# Mutating a minibinder against a P-II family nitrogen regulator

Target, a P-II family nitrogen regulator: MKKIEAFIRPEKLEDIKEIMEELKLNGLSIMQVMGCGNQKGWTEFVRGAEVDYNFLTKIKIELFVTDHQSEAVISAIIKKAYTGEYGDGKIFISDIQDAVRIRTGERGEDAIR

Starting binder: GPERRLTADELIAFGREAVRIIERRYGVRITMEVFYDYEGEDPAPEDRNPDDGIEVYLGIDLAVPEALRDRAFDLFMELHDEARRR

In silico complex, binder last:
Amino acid sequence: MKKIEAFIRPEKLEDIKEIMEELKLNGLSIMQVMGCGNQKGWTEFVRGAEVDYNFLTKIKIELFVTDHQSEAVISAIIKKAYTGEYGDGKIFISDIQDAVRIRTGERGEDAIR
Amino acid sequence: GPERRLTADELIAFGREAVRIIERRYGVRITMEVFYDYEGEDPAPEDRNPDDGIEVYLGIDLAVPEALRDRAFDLFMELHDEARRR
């Protein structure tokens, strides 16, 4: 099982939601996030205005998938989120040792479907 | 200028304090995450500062009204600027 955390440009959210519906994925968590750090080495263009990268918002998407689903989901996110410019975001992928559905006691991949 | 670079530890401590202040001020739930995420031009190896890649991300659920999310993030930016002017 994998946890997928994708940080994407806000304007790509609707394209990503369409793919998640097509792939019939459940358990989607979506947040607006803003970063704070020391990186001030470049700027972005937002609504025709130049802005400092450190103060741009992103959308964070979190979902849990089976190992067999993971590559298809990752590829779909890349395809829709890609522009080729700095600030496209990142996808973090982590192993999930186990999952349990509290109501049924189902474990593993049966618990996340 | 007067603004200084925060260390990784200072940035994390700032993030925790900022969450507390904003949640108290606006009654919204704030998540905090810490990543290493460097997306700039690569400096020469001798010029690379290991603290440069640390990012603190504050997150707000999209169900929170946009106007309230905007106020919360404005305060976050203001507090960050104050922390750097110390």
């Amino acid at each position: 099982m994998k946890k997928i955390e994708a940080f994407i440009r806000p304007e790509k959210l609707e394209d990503i939601k369409e793919i998640m519906e097509e792939l019939k994925l459940n358990g989607l968590s979506i947040m607006q996030v803003m970063g704070c750090g020391n990186q001030k080495g470049w700027t972005e263009f937002v609504r025709g205005a130049e802005v400092d990268y450190n103060f741009l918002t992103k959308i964070k998407i979190e979902l849990f998938v089976t190992d067999h689903q993971s590559e298809a989901v990752i590829s779909a996110i890349i395809k829709k989120a890609y522009t080729g410019e700095y600030g496209d975001g990142k996808i973090f992928i982590s192993d999930i040792q186990d999952a349990v559905r509290i109501r049924t006691g189902e474990r593993g991949e049966d618990a996340i479907r | 200028g007067p603004e200084r670079r925060l260390t990784a530890d200072e940035l994390i401590a700032f993030g925790r304090e900022a969450v507390r202040i904003i949640e108290r001020r606006y009654g919204v739930r704030i998540t905090m995450e810490v990543f290493y995420d460097y997306e700039g031009e690569d400096p020469a190896p001798e010029d690379r500062n290991p603290d440069d890649g640390i990012e603190v991300y504050l997150g707000i659920d999209l169900a929170v009204p946009e106007a309230l999310r905007d106020r919360a993030f404005d305060l976050f930016m203001e507090l960050h600027d104050e922390a750097r002017r110390r």

Every structure and binding effect described here is predicted by computation rather than measured.

## Mutant 1

Q: Does predicted binding survive the binder mutations Glu39 to Tyr and Ile54 to Thr intact?

A: No, it weakens sharply, and the starting design remains the current lead. The binder's loop residue Glu39 hydrogen-bonds through its backbone to target Gln39 and also bonds to the backbone of target Gly87, while Ile54 in its second strand only grazes the target. Tyrosine may fit this loop poorly, but the mutant has no reliable modelled pose, and either mutation could be responsible.

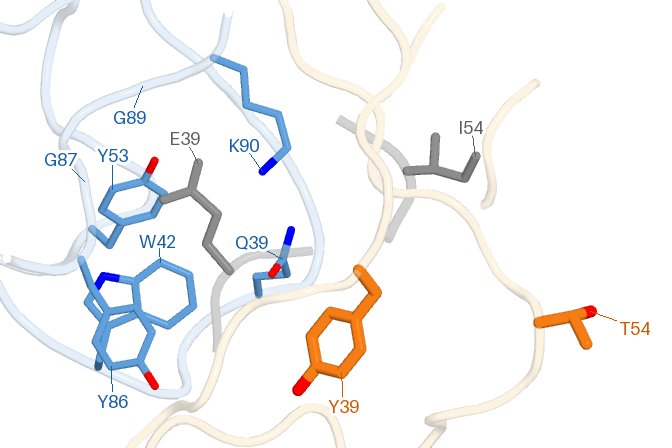
Glu39 to Tyr and Ile54 to Thr overlaid on the lead's pose, with old side chains gray, new ones orange, and target residues including Gln39 and Gly87 blue. Here and below, any dashes link polar atoms that lie close in one sampled model; the discussion ignores those that don't recur across predictions.

## Mutant 2

Q: Is binding impaired by Glu39 to Asp with Met77 to Arg?

A: Yes, severely, the prediction says. Aspartate keeps the charge but may be too short to reach target Gly87. Arginine puts a charge in the binder's second helix, where methionine rests against hydrophobic target Met34 and Phe55. With no trustworthy complex to inspect, both explanations are inferences.

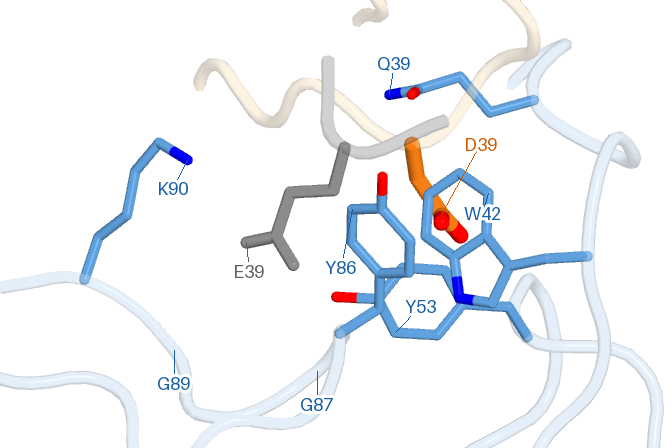
Glu39 to Asp overlaid on the lead's pose, with target Gln39, Tyr86 and Gly87.

## Mutant 3

Q: What is the binding consequence of Glu33 to Asn with Gly40 to Leu?

A: Greatly reduced predicted binding, with no dependable placement on the target. Glu33, in the binder's first strand, forms a salt bridge with target Lys60 that neutral asparagine cannot make. Binder Gly40 lies at the fringe of target Gln39 and Trp42, where leucine might crowd or stiffen the loop.

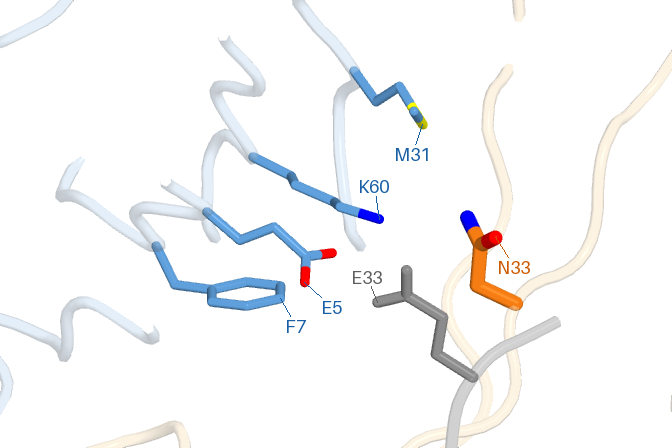
Glu33 to Asn, with target Glu5, Phe7 and Lys60.

## Mutant 4

Q: Does binding survive Phe35 to Val and Asp81 to Leu intact?

A: Yes, and it is predicted to improve, so both mutations enter the current lead. Position 35, in the first strand, trades contact with target Phe7 for Phe92. In the second helix, Leu81 settles against target Phe55, which aspartate hardly reaches, and binder Tyr57 gains contact with target Val33. A nonpolar neighbour plausibly suits the Phe55 ring, though neither mutation is tested alone.

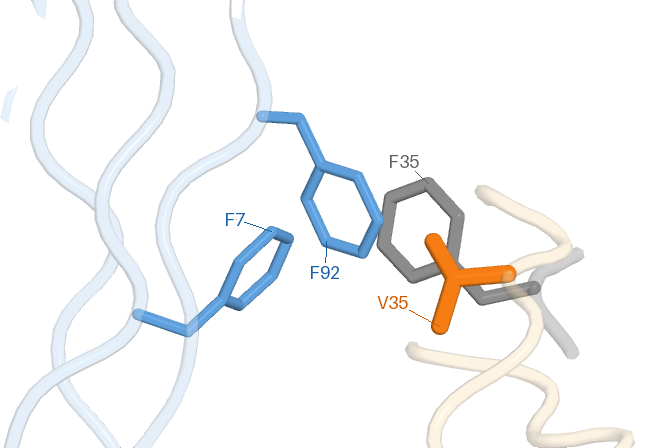
Phe35 to Val, with target Phe7 and Phe92.

## Mutant 5

Q: Is binding impaired by Asp37 to Leu with Ile54 to Arg?

A: Yes, computed binding falls steeply, and the binder's position becomes uncertain. Its loop residue Asp37 makes a salt bridge with target Lys90 and a backbone hydrogen bond to target Gln39. Leucine cannot pair with the lysine, and arginine at 54 may be too bulky beside target Cys36, Gly37 and Asn38.

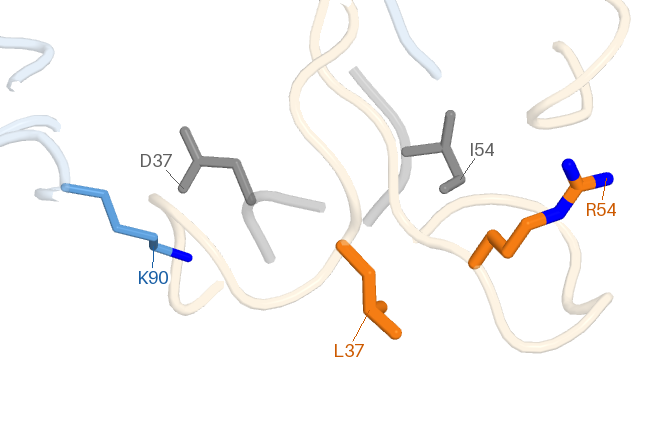
Asp37 to Leu and Ile54 to Arg overlaid on the lead's pose, with target Lys90.

## Mutant 6

Q: How would you summarise the effect of Asp61 to Val with His80 to Ile?

A: Much weaker predicted binding, without a credible pose. Asp61, in the second strand, only brushes target Ile30 and Met31, whereas His80, in the second helix, lies against target Cys36 and Phe55. Branched isoleucine may be a poor substitute for that flat ring, but the two effects cannot be separated.

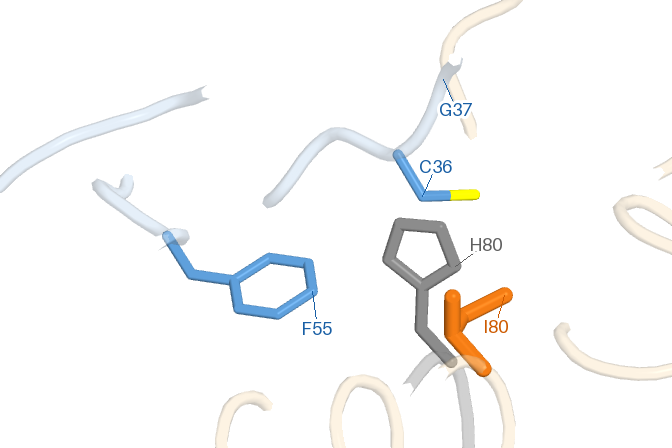
His80 to Ile overlaid on the lead's pose, with target Cys36, Gly37 and Phe55.

## Mutant 7

Q: Does binding survive Leu11 to Met and Tyr57 to Asp intact?

A: Yes, and modelled binding improves, so both are carried forward. Position 11, in the first helix, shifts from target Gly37 to Cys36. In the second strand, Asp57 gives up tyrosine's contacts with target Phe7, Met34 and Gly35, keeps Val33, and forms a salt bridge with Lys58.

Binder Glu55 also pairs with that lysine, and binder Asp37 with target Lys40. Better charge matching may outweigh the losses, which include binder Phe14's contact with target Cys36 and backbone hydrogen bonds to target Gln39, although Met11 could contribute too.

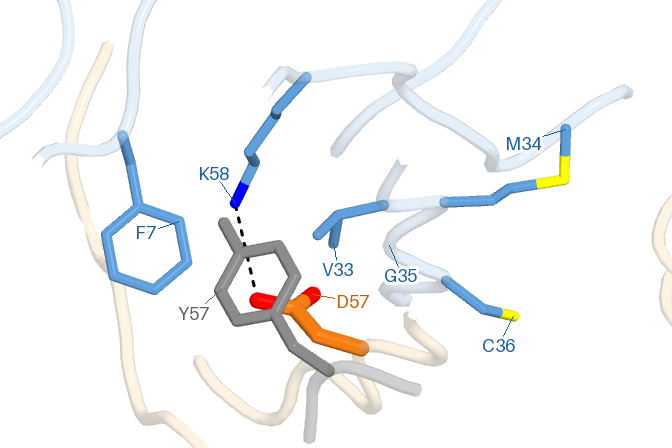
Tyr57 to Asp, with target Phe7, Val33 and Lys58.

## Mutant 8

Q: Is binding impaired by Ile60 to Asn with Met77 to Arg?

A: Yes, a large loss is predicted, and no convincing complex emerges. Ile60, in the second strand, pairs backbone to backbone with target Gln32. Asparagine could keep that bond in principle, but it favors strands less and may loosen this one. Arg77 again brings charge toward target Met34 and Phe55.

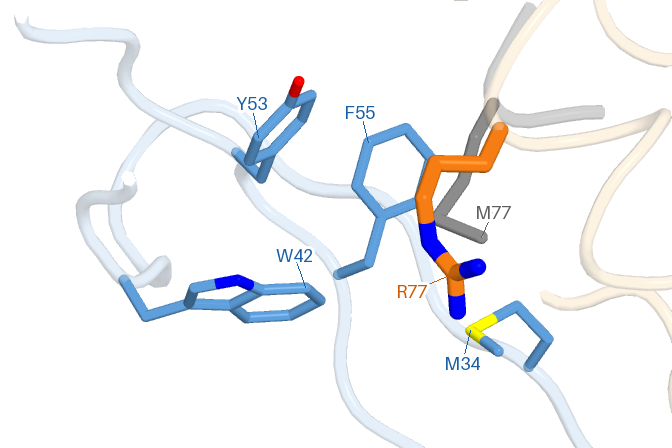
Met77 to Arg, with target Met34 and Phe55.

## Mutant 9

Q: What do Val56 to Leu and His80 to Leu mean for binding?

A: Reduced binding is predicted. Leu56 preserves the second strand's backbone bond to target Cys36, but binder residues 80 and 11 both lose contact with that cysteine, while Leu80 still meets target Phe55. Binder Ile54 and Arg84 gain hydrogen bonds to target Asn38, as links to target Lys40 and Asn54 disappear. Poorer packing around the cysteine may explain the net loss.

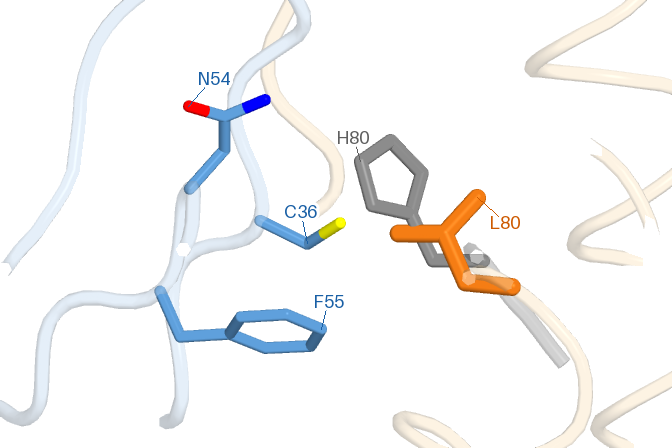
His80 to Leu, with target Cys36, Asn54 and Phe55.

## Mutant 10

Q: Does binding survive Met77 to Arg and His80 to Tyr intact?

A: No, it is expected to weaken. Tyr80 retains histidine's contacts with target Cys36 and Phe55, while Arg77 keeps target Phe55 but loses Met34. Arginine therefore does not always abolish the pose, yet it has fared worse with each partner mutation, suggesting that this patch prefers methionine.

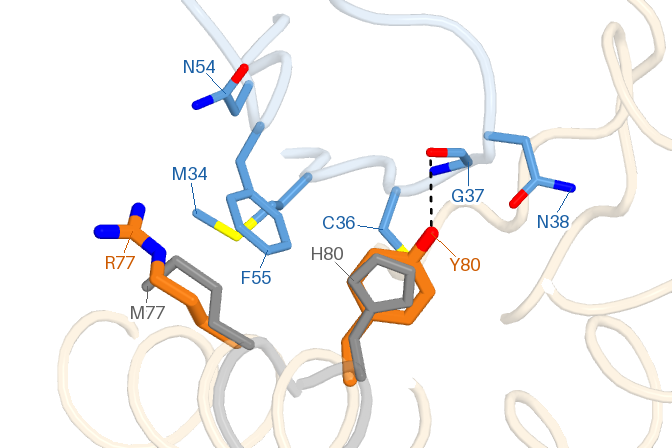
His80 to Tyr and Met77 to Arg, with target Met34, Cys36 and Phe55.

## Mutant 11

Q: Is binding impaired by Glu55 to Asn with Val56 to Ala?

A: Yes, predicted binding is heavily impaired. In the second strand, Asn55 loses glutamate's salt bridges to target Lys40 and Lys58, and binder Glu33 also parts from target Lys60. Ala56 keeps the backbone bond to target Cys36. Lost charge pairing is a likely cause, perhaps compounded by alanine's weaker preference for strands.

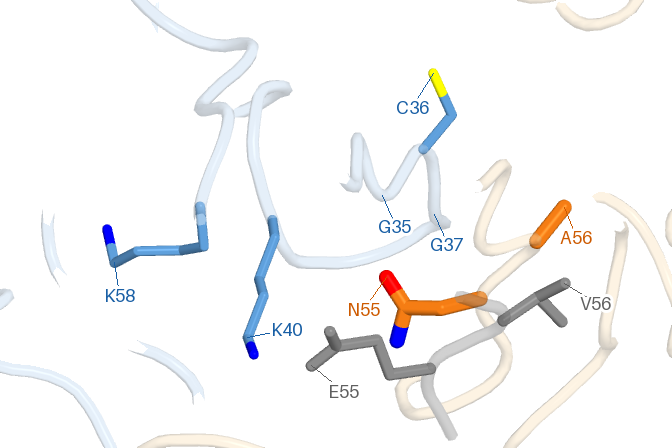
Glu55 to Asn and Val56 to Ala, with target Cys36, Lys40 and Lys58.

## Mutant 12

Q: What is the binding consequence of changing binder Asp52 to Lys and Asp57 to Pro?

A: Far weaker computed binding, with no well-defined pose. Proline removes the acid that pairs with target Lys58 and, lacking a backbone NH, probably distorts the strand. The binder's Asp52 sits in a loop that only skims target Asn38 and Gln39, so contacts say little about its charge reversal.

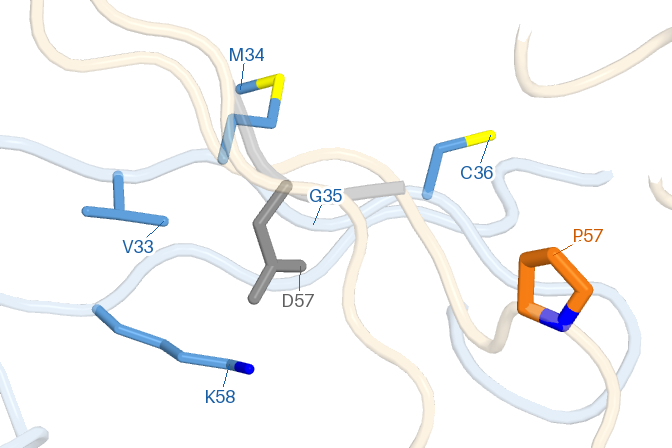
Asp57 to Pro overlaid on the lead's pose, with target Val33 and Lys58.

## Mutant 13

Q: Does binding survive Glu33 to Arg and Phe73 to Leu intact?

A: No, it drops markedly in the prediction. Arg33 leans on target Phe7 but forfeits the salt bridge to target Lys60, and the bridges from binder Asp37 and Asp57 to target Lys40 and Lys58 go too. Leu73, in the second helix, still touches target Gln32 and Met34. Positive charge near the lysines seems the likelier problem, though the smaller leucine may add to it.

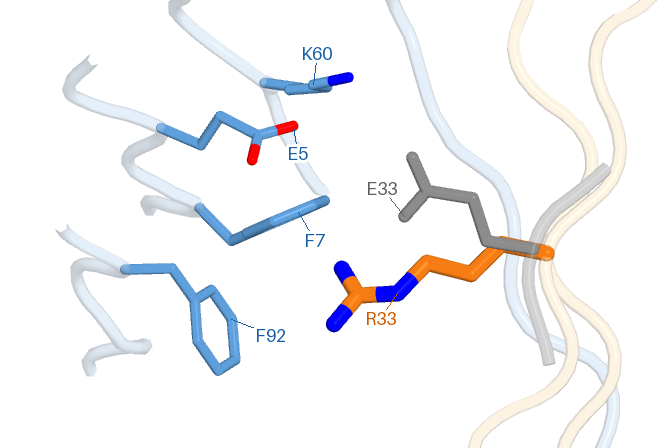
Glu33 to Arg, with target Glu5, Phe7 and Lys60.

## Mutant 14

Q: Is binding impaired by Glu33 to Asp with Val35 to Phe?

A: Not at all; predicted binding is enhanced, and this becomes the current lead. Asp33 keeps the bridge to target Lys60 and remains near like-charged target Glu5. Val35 has no stable target contact by this stage, whereas the restored phenylalanine meets target Phe7 and Phe92. Binder Asp37 loses its bridge to target Lys40.

Aromatic packing plausibly helps, which would mean that mutant 4 benefits from Leu81 more than from Val35. Neither comparison isolates position 35.

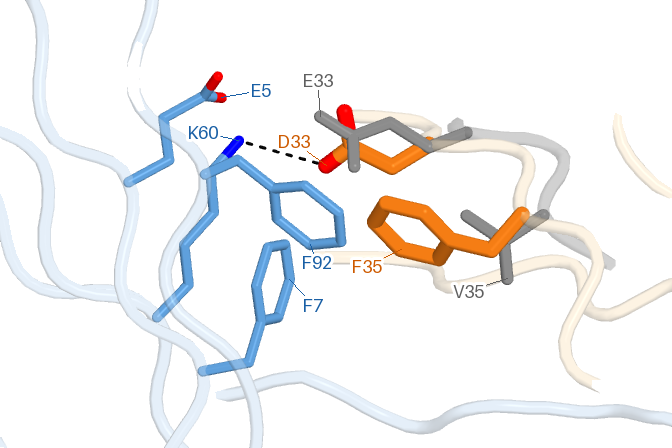
Glu33 to Asp and Val35 to Phe, with target Glu5, Phe7, Lys60 and Phe92.

## Mutant 15

Q: How would you summarise the effect of Leu62 to Ser with Phe73 to Leu?

A: Reduced modelled binding. The binder's loop residue Ser62 keeps its backbone pairing with target Ile30 and adds a hydrogen bond there, but loses contact with target Gln32. Leu73 no longer reaches target Val33, as phenylalanine does in the current lead. The added polar bonding apparently fails to repay the lost packing.

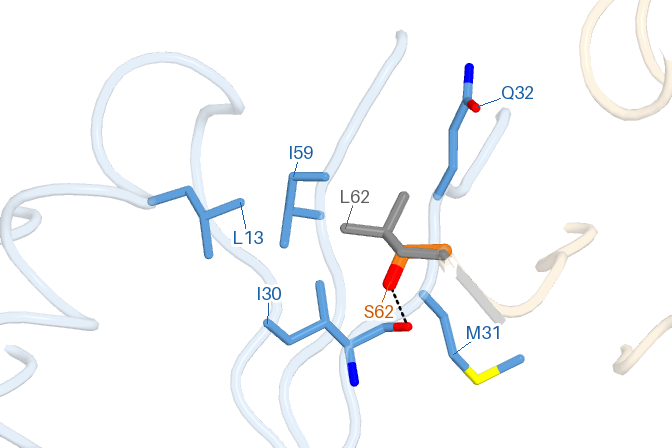
Leu62 to Ser, with target Ile30, Gln32 and Ile59.

## Mutant 16

Q: Does binding survive Ile54 to His and Val56 to Ile intact?

A: No, it is predicted to weaken greatly. His54 remains at the margin of the interface. Ile56 keeps the backbone bond to target Cys36 and now presses against it, while binder Met11 loses its contact there. These modest changes do not explain so large a loss.

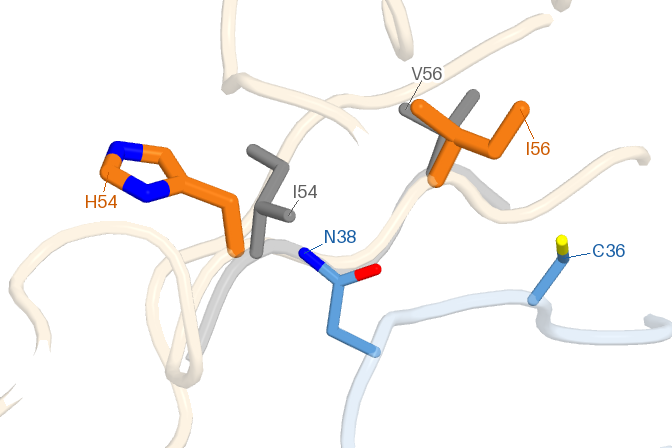
Val56 to Ile and Ile54 to His, with target Cys36 and Asn38.

## What the target wants

The best design is mutant 14, predicted to bind far better than the start. It carries Leu11 to Met, Glu33 to Asp, Tyr57 to Asp and Asp81 to Leu, with Phe35 restored.

Final binder: GPERRLTADEMIAFGREAVRIIERRYGVRITMDVFYDYEGEDPAPEDRNPDDGIEVDLGIDLAVPEALRDRAFDLFMELHLEARRR

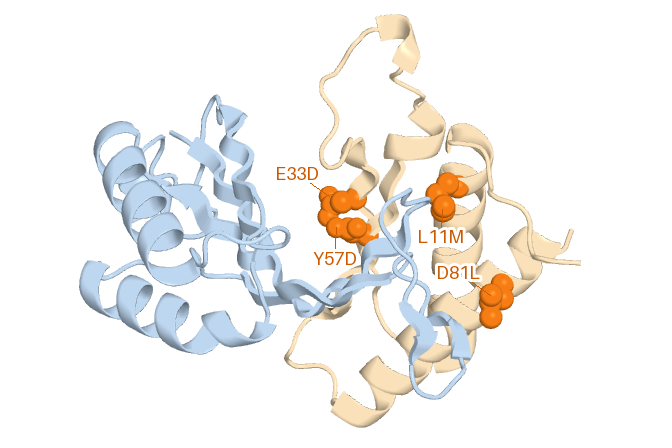
The final complex, with the target pale blue, the binder pale orange, and side chains that differ from the start as orange spheres.

The predictions favor a binder that pairs with the target's strand, through backbone bonds from binder Val56, Leu58, Ile60 and Leu62 to target Cys36, Met34, Gln32 and Ile30. Around it they favor acids facing the target's lysines: binder 33 toward Lys60, 55 and 57 toward Lys58, and 37 toward Lys90.

They also favor large nonpolar or ring-shaped side chains over the hydrophobic patches. Binder Phe35 covers target Phe7 and Phe92, and binder Leu62 rests on target Ile30 and Gln32. The binder's Phe73, Phe76, Met77 and His80 together cover target Met34, Cys36 and Phe55, with binder Met11 also reaching the cysteine. Binder Leu81 is retained, though its contact with target Phe55 comes and goes.

Because the mutations come in pairs, advice on single positions is inferred. The predictions argue against removing or reversing the lysine-facing acids, putting proline in the pairing strand, placing arginine at 77, or shrinking Leu62 and Phe73. They also favor keeping binder Glu39, Ile54, Val56 and His80, since every mutant that replaces one of them fares worse.